A nanobody against a Mesorhizobium DUF6894 domain-containing protein

Target sequence, possibly one domain of the full protein: MVRDVRATMTIYYFDVEENGELTPDRAGVECTDFNHAKKEAVRAIVDMTRDALPDGDHHELQLTVRDKSGAVVLEVTLNFDARSGSR

Starting nanobody sequence: EVQLLESGGGEVQPGGSLRLSCAASGFNFRLFVMSWYRQAPGKQREWVSTINRDGDTYYAESVKGRFTISRDNAKNTLYLQMSSLRAEDTAVYYCAKARTMDPPGIREEEAYAYWGQGTLVTVKP

Folding the sequences together gives this model.
């Protein structure tokens, strides 16, 4: 039955910090396992970087994945840093 | 606390227009697929429209060309602009947040974990 599929899902919480501003996740994301949560976190931070269309020389994003107990199980960081060469 | 608060419903004449809003809080709104559903009296709740994280939009055949879904990620708000309204559009309209960031089936009610209380749209003769 379709209902039994959700009995195998695990909820992870994806907090996002963008240039120092934290947005806590109070909803959670249903994932099949930790590896699924990791893929979602990497995809999310890449998508957020693309959407932000970074201007200037620096942009910081950190996504922190917590389990139900509140323990941090993954941190994903993406930093944009543009440096001019001697050209 | 996760909240989805719909507004903008009311009574309107046939051919009229309404704009529904759904204010979202408690999660990173921009990361999630969001949908509108509706339920007419005595009927099952039916899918109306979906907007994904990239802004791509999808519509039920019964509303295509008349309804426009949109989102304002800066205001954490989902919209449904309804025009050319008909009697069959009378329903309670619900805002829905996907349980995953990118669900494989956007039309399935099971893809959505949080629902608003709904806003009533009535199209009068």
């Amino acid at each position: 039955m379709v209902r039994d599929v959700r009995a195998t899902m695990t909820i992870y919480y994806f907090d996002v910090e963008e240039n120092g501003e934290l947005t806590p996740d109070r909803a959670g994301v249903e994932c099949t396992d930790f590896n699924h949560a990791k893929k979602e976190a990497v995809r999310a931070i890449v998508d957020m970087t693309r959407d932000a269309l970074p201007d200037g020389d620096h942009h910081e994003l950190q996504l922190t994945v917590r389990d139900k107990s509140g323990a941090v199980v993954l941190e994903v960081t993406l930093n944009f840093d543009a440096r001019s060469g001697s050209r | 606390e996760v909240q989805l608060l719909e507004s903008g419903g009311g009574e309107v004449q046939p051919g009229g227009s309404l704009r529904l809003s759904c204010a979202a809080s408690g999660f990173n709104f921009r990361l999630f697929v969001m949908s509108w559903y509706r339920q007419a009296p005595g009927k099952q709740r039916e899918w109306v429209s979906t907007i994904n994280r990239d802004g791509d939009t999808y519509y039920a055949e019964s509303v295509k060309g008349r309804f426009t879904i949109s989102r304002d990620n800066a205001k954490n708000t989902l919209y449904l602009q309804m025009s050319s309204l008909r009697a069959e559009d009378t329903a309670v309209y619900y805002c829905a947040k996907a349980r995953t960031m990118d669900p494989p089936g956007i039309r399935e009610e099971e893809a959505y974990a949080y629902w608003g209380q709904g806003t009533l749209v009535t199209v009068k003769p």

The site on this protein, from an unclassified Mesorhizobium, spanned a helix face and the neighbouring strands and loop. The target helix presented nonpolar A44 and M48 among charged E40, R43, D47 and R50. The target strands supplied F14, V16, T23, V29 and E30, and the loop carried D25, R26 and A27. All structures and effects on binding here came from computation, so they are plausible estimates rather than measurements.

In the starting nanobody, CDR1 made a backbone hydrogen bond from G26 to target R26, and laid N28 against target V16 and T23 and L31 against target A44 and M48. CDR2 formed salt bridges from R53 to target D47 and from D54 to target R50. In CDR3, R99 paired with target E30, M101 lay against target F14 and A44, and D102 paired with target R43.

Each step edited the baseline, meaning the best nanobody so far. Residues are numbered sequentially along each chain, not by an antibody scheme.

Step 1. T100N, in CDR3, left predicted binding essentially unchanged. The threonine had only grazed target V29 and E30, whereas the asparagine lay against E30 and hydrogen-bonded to its backbone. A polar side chain gives up bonds to water when it makes such a contact, which may be why there was no net gain. The edit was not kept.

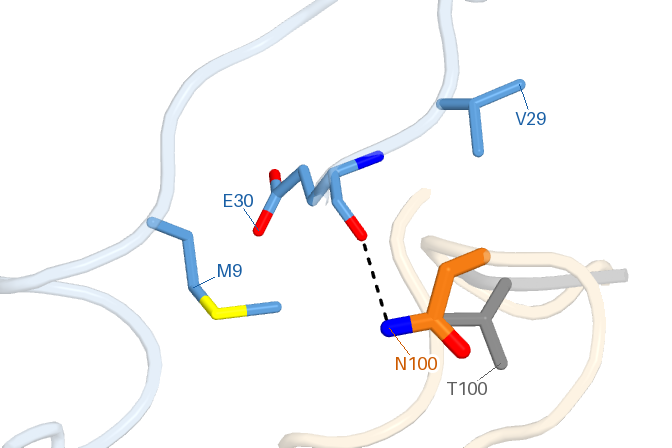
T100N beside target M9, V29 and E30, with the old side chain in gray, the new one in orange and target residues in blue. In every panel, a dashed line is a polar contact in that particular model; the discussion ignores those that don't recur across predictions.

Step 2. N28S, R30G and L31Y in CDR1, with R99N in CDR3, greatly reduced predicted binding. Binder N28 had touched target V16 and T23, binder R30 and L31 had both covered target M48, and binder R99 had held target E30 through a salt bridge and a backbone hydrogen bond. The variant could not be placed reliably, so its contacts were unknown. Lost charge pairing and disturbed packing were both plausible causes, and the starting design remained the baseline.

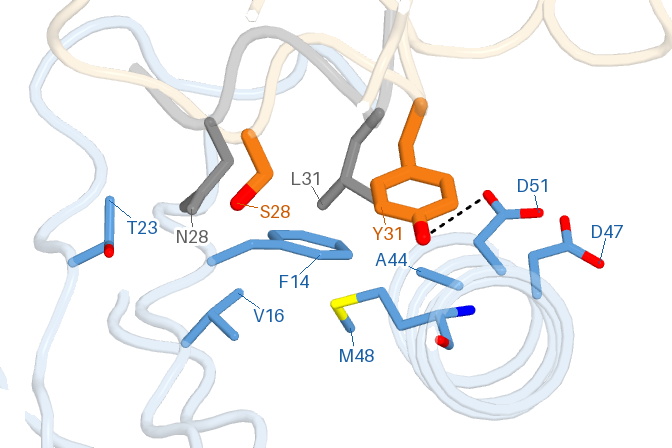
L31Y and N28S, with target F14, V16, T23, A44 and M48.

Step 3. With R53K in CDR2 and R99Y in CDR3, predicted binding was sharply reduced. The arginines had formed salt bridges with target D47 and E30, respectively, and no trustworthy complex emerged without them. Lysine keeps the positive charge while tyrosine drops it, which made the loss of the E30 pairing a reasonable suspect, although the edits were not separated. Both were discarded.

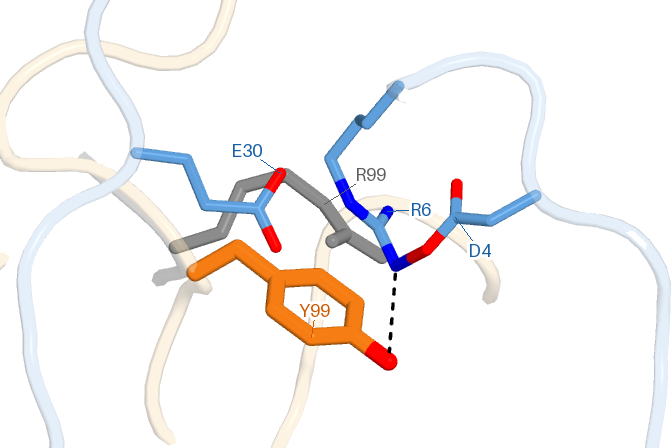
R99Y, with target D4, R6 and E30.

Step 4. The CDR3 pair T100K and D102Y reduced predicted binding. Binder T100 had been at the margin of the interface, while D102 had formed a salt bridge with target R43. The variant's position on the target was uncertain. Removing an acid and adding a base made the loop more positive, which may have suited the neighbourhood of that target arginine poorly. The baseline stood.

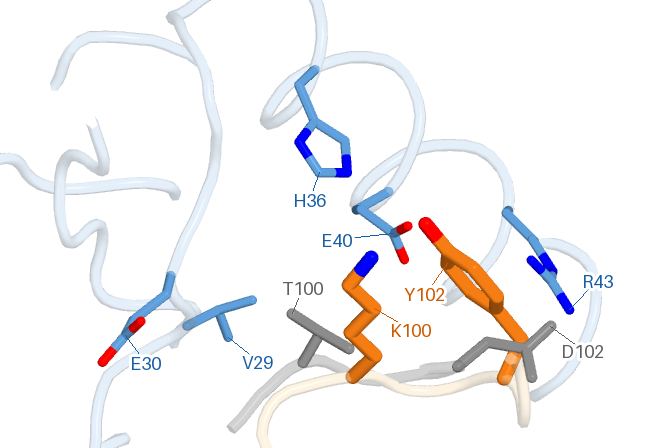
D102Y and T100K laid onto the earlier design's pose, with target V29, E30, H36, E40 and R43.

Step 5. T100W and D102Q, at the same positions, reduced predicted binding by a large margin. Glutamine can still hydrogen-bond but cannot reproduce the aspartate's charge pairing with target R43, and tryptophan needs far more room than the threonine had occupied beside target V29 and E30. Either could have mattered, but there was no dependable pose in which to check. Neither edit was retained.

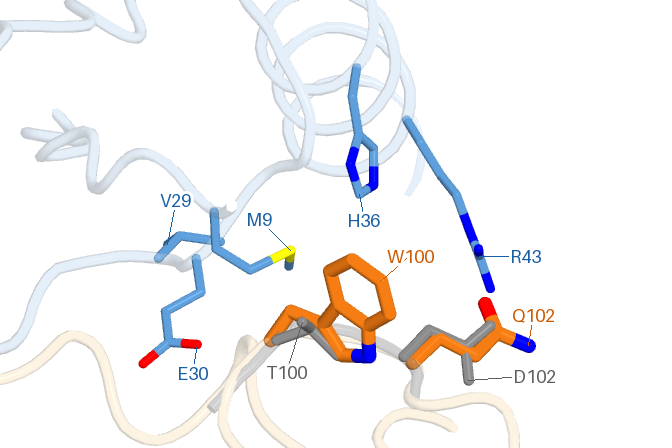
T100W and D102Q superimposed on the earlier design's pose, with target M9, V29, E30, H36 and R43.

Step 6. G26K, L31I, R53I and K97H touched all three CDRs, and predicted binding was strongly reduced. In the baseline, binder G26 had bonded to the backbone of target R26, L31 had rested on target A44 and M48, R53 had paired with target D47, and K97 had skimmed target A27 and G28. The new contacts could not be assigned. Losing the salt bridge or bringing a lysine near target R26 might have been responsible, but no single edit could be blamed, and the set was dropped.

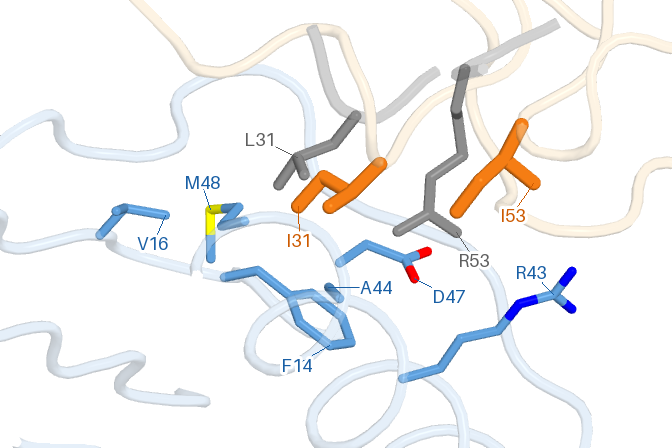
R53I and L31I, with target F14, V16, R43, A44, D47 and M48.

Step 7. Combining R30K and L31E in CDR1 with R53N and D54Y in CDR2 greatly reduced predicted binding. The edits removed the charges that had paired with target D47 and R50, and put a carboxylate where leucine had covered target A44 and M48. Burying a charge against nonpolar side chains is usually costly, though that remained an inference because the variant had no well-defined binding mode. The baseline did not change.

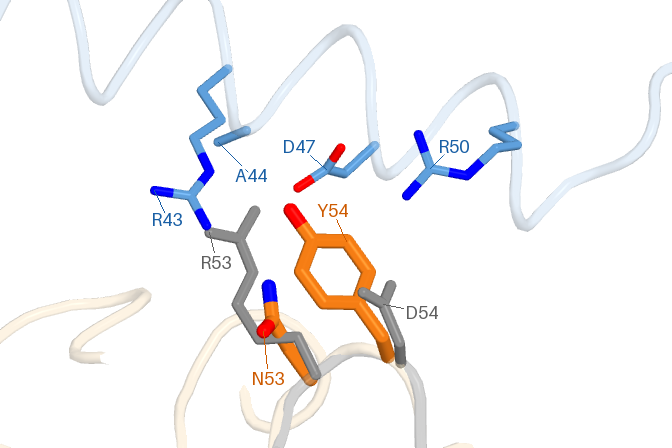
D54Y and R53N laid onto the earlier design's pose, with target R43, A44, D47 and R50.

Step 8. After G26D and R53N, predicted binding was reduced. An aspartate near target R26 might look attractive, but the glycine's contact had been through the backbone, and glycine allows conformations that other residues resist. Asparagine at binder position 53 also could not keep the salt bridge to target D47. The modelled complex was too uncertain to distinguish these explanations, and the pair was set aside.

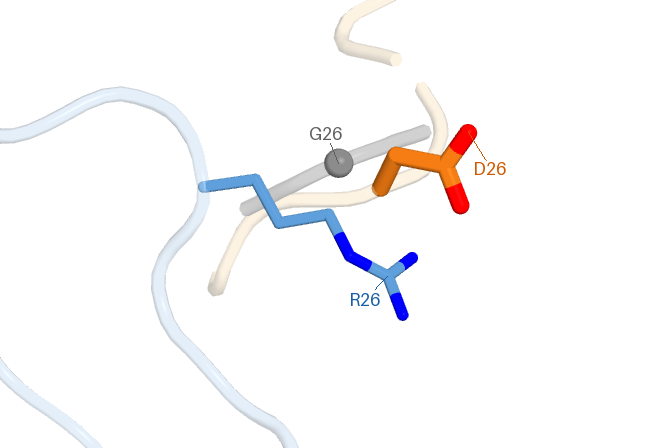
G26D, with target R26.

Step 9. D54R in CDR2 and T100S in CDR3 improved predicted binding. The aspartate had paired with target R50, while the arginine lay along target D47 and R50 and formed a salt bridge with D47. Serine, like threonine, only brushed target V29 and E30. Elsewhere, binder R53 gained packing against target A44, while binder V2 and G26 lost their contacts with the target loop. The contacts suggested that a better fit of CDR2 on the helix outweighed that loss. Both edits entered the baseline.

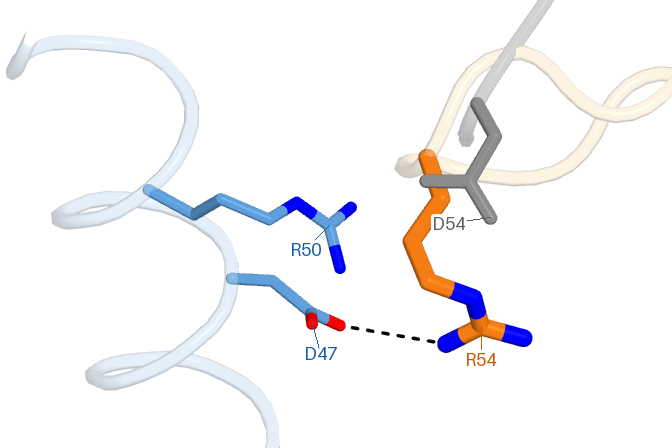
D54R, with target D47 and R50.

Step 10. R54A, on its own, reduced predicted binding. Alanine made no persistent contact where the arginine had engaged target D47 and R50, and neighbouring binder R53 lost its packing against target A44 and D47. Contacts gained elsewhere, including binder L31 with target A44, did not compensate. This isolated the value of the arginine side chain, which probably both paired with the helix and helped seat its neighbour. R54 stayed.

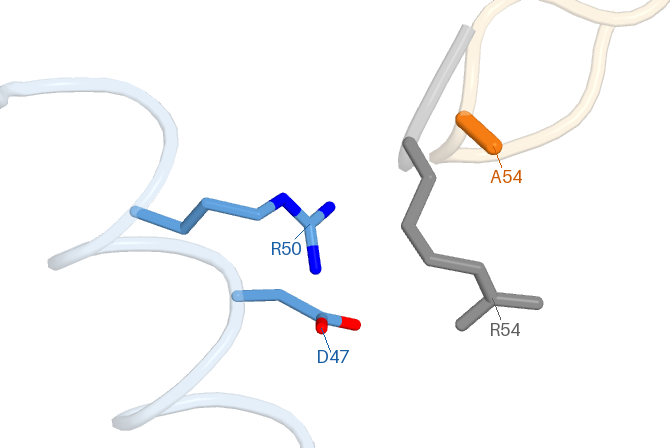
R54A, with target D47 and R50.

Step 11. The single CDR1 edit N28P greatly improved predicted binding. In the baseline, the asparagine had touched target T23 and hydrogen-bonded to the backbone of target F14. Proline gave up that bond and nestled against target V16, T23 and D25. Binder V2 returned to target R26 and A27, and binder G26 recovered its backbone hydrogen bond to target R26. Proline offers a compact nonpolar ring and restricts the backbone, so it may have both fitted this patch and held CDR1 in a suitable shape. This variant became the baseline.

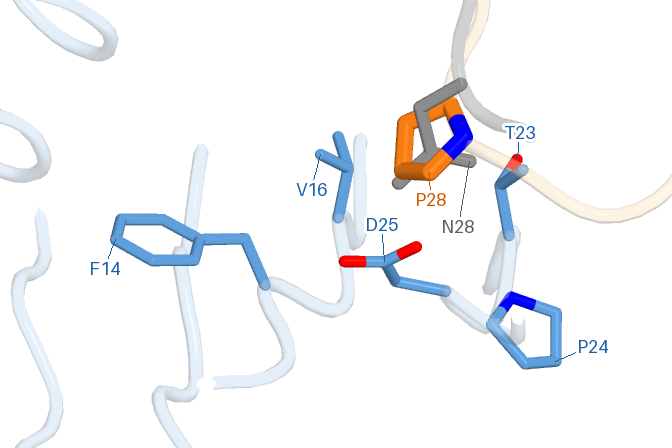
N28P, with target F14, V16, T23, P24 and D25.

Step 12. With L31F in CDR1 and M101L, P103L and P104L in CDR3, predicted binding was severely reduced. Binder L31 had touched target V16 and M48, whereas phenylalanine reached target F14, A44, M48 and L63. Leucine at 101 kept the methionine's partners, by then target F14, V29 and E40, and positions 103 and 104 had no lasting contact before or after. Binder Y114 lost its hydrogen bond to the backbone of target A27. These contacts did not readily explain so large a drop. Crowding at 31 or a looser CDR3 without its prolines may have contributed, and nothing was carried forward.

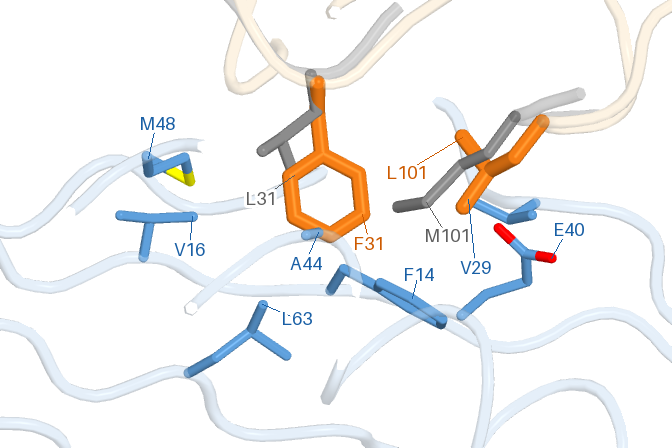
L31F and M101L, with target F14, V16, V29, E40, A44, M48 and L63.

Step 13. The reversions P28N and R54D, together with M101L and P103I, left predicted binding much reduced. Asparagine at 28 regained the bond to the target F14 backbone but lost target D25. Aspartate at 54 paired with target R43 instead of D47, while binder R53 lost its helix packing and sat near the like charge of target R43. Leucine at 101 lacked the contact with target F14, and position 103 still had no stable partner. Undoing P28 and R54 probably explained much of the loss, though the CDR3 edits could have added to it. The baseline was retained.

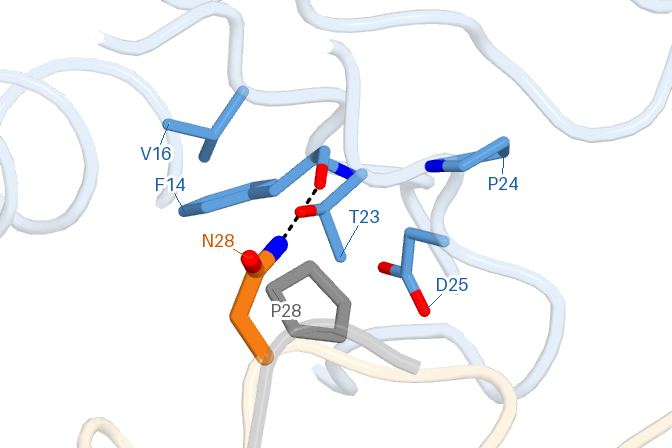
P28N, with target F14, V16, T23, P24 and D25.

Step 14. P28N with the CDR3 edit R107K reduced predicted binding. The asparagine bonded to the target F14 backbone and touched target T23, but lacked the proline's packing against target V16 and D25. Binder V2 and G26 again let go of the target loop. Neither residue at 107 engaged the target consistently, so the proline's removal was the likelier cause, in keeping with step 11. Both edits were dropped.

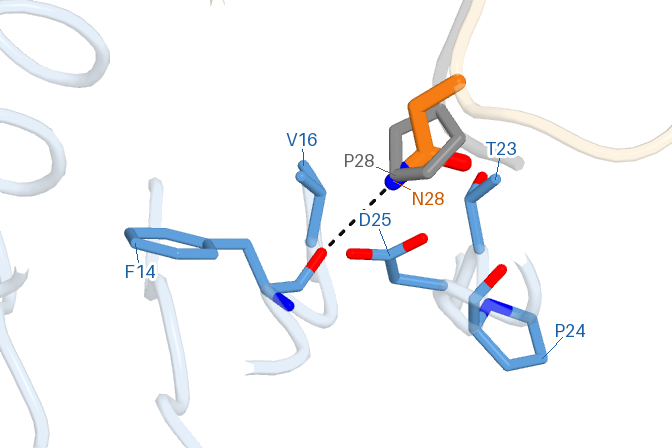
P28N, shown among target F14, V16, T23, P24 and D25.

Step 15. L31I in CDR1, with M101F, E108P and A111D in CDR3, improved predicted binding. Isoleucine at 31 kept target M48 and exchanged target V16 for F14 and A44. Phenylalanine at 101 kept target F14, V29 and E40 and added target C31. Binder F32 also gained target D25, and binder R53 came to rest against target R43. Fuller packing around target F14 was a plausible explanation, but positions 108 and 111, despite making no regular contact, could have influenced the loop's shape. All four edits went into the baseline, including L31I, which had been discarded in different company in step 6.

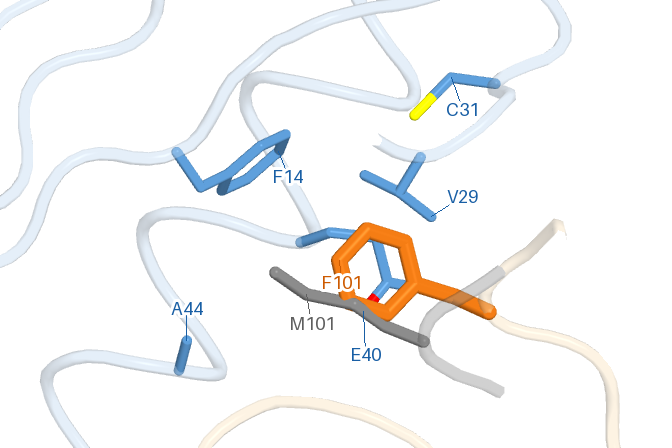
M101F, with target F14, V29, C31, E40 and A44.

Step 16. F101H, made alone, reduced predicted binding. Histidine kept only target E40, losing the phenylalanine's contacts with target F14, V29 and C31. Its smaller, more polar ring was presumably a poorer match for that nonpolar patch, and F101 was kept.

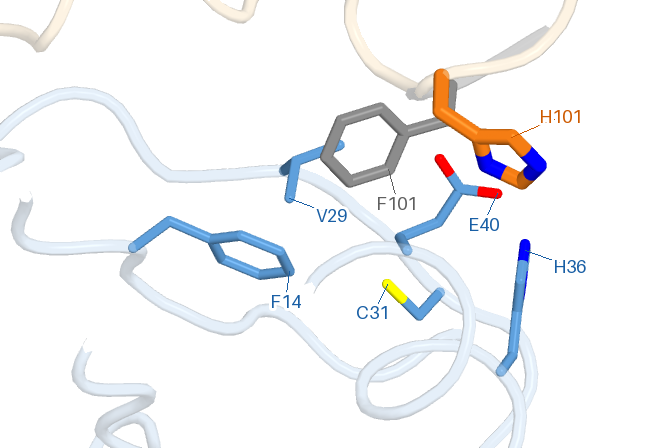
F101H, with target F14, V29, C31, H36 and E40.

The best design was the one from step 15, carrying N28P, L31I, D54R, T100S, M101F, E108P and A111D. Its predicted binding was greatly improved over the start, and its interface was modelled with confidence.

Final nanobody sequence: EVQLLESGGGEVQPGGSLRLSCAASGFPFRIFVMSWYRQAPGKQREWVSTINRRGDTYYAESVKGRFTISRDNAKNTLYLQMSSLRAEDTAVYYCAKARSFDPPGIRPEEDYAYWGQGTLVTVKP

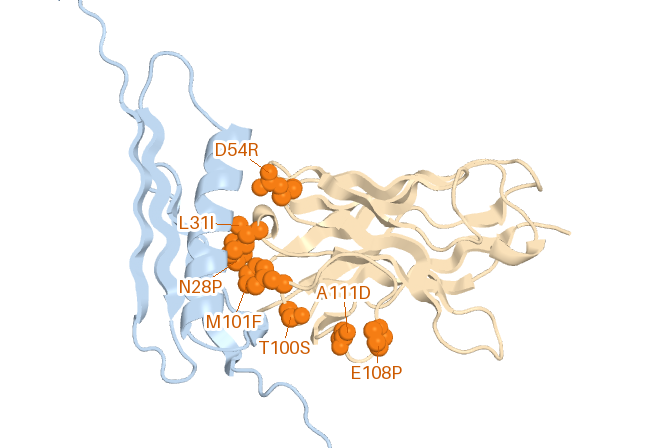
The whole final complex, with the target in pale blue, the binder in pale orange and side chains that differ from the start as orange spheres.

Against this target, the predictions favored a nonpolar centre flanked by positive charges. The centre called for proline at binder position 28 against target V16, T23 and D25, an aliphatic residue at 31 against target F14, A44 and M48, and a large hydrophobic residue at 101 against target F14, V29 and C31. Around it, binder R53 and R54 shared target D47, with R53 also reaching target E40, while binder R30 paired with target E18 and binder R99 with target E30. Backbone hydrogen bonds from binder G26 and R99 held target R26 and E30. Single edits supported P28, R54 and F101, whereas the other preferences rested on contacts and grouped edits.

The predictions argued against asparagine at 28, alanine at 54 and histidine at 101. Less specifically, they disfavored every combination that replaced binder G26, R53, R99, D102 or P103. An extra side-chain hydrogen bond was not enough to improve predicted binding, which appeared to depend more on close nonpolar packing and on arginines that reached the target's acidic residues.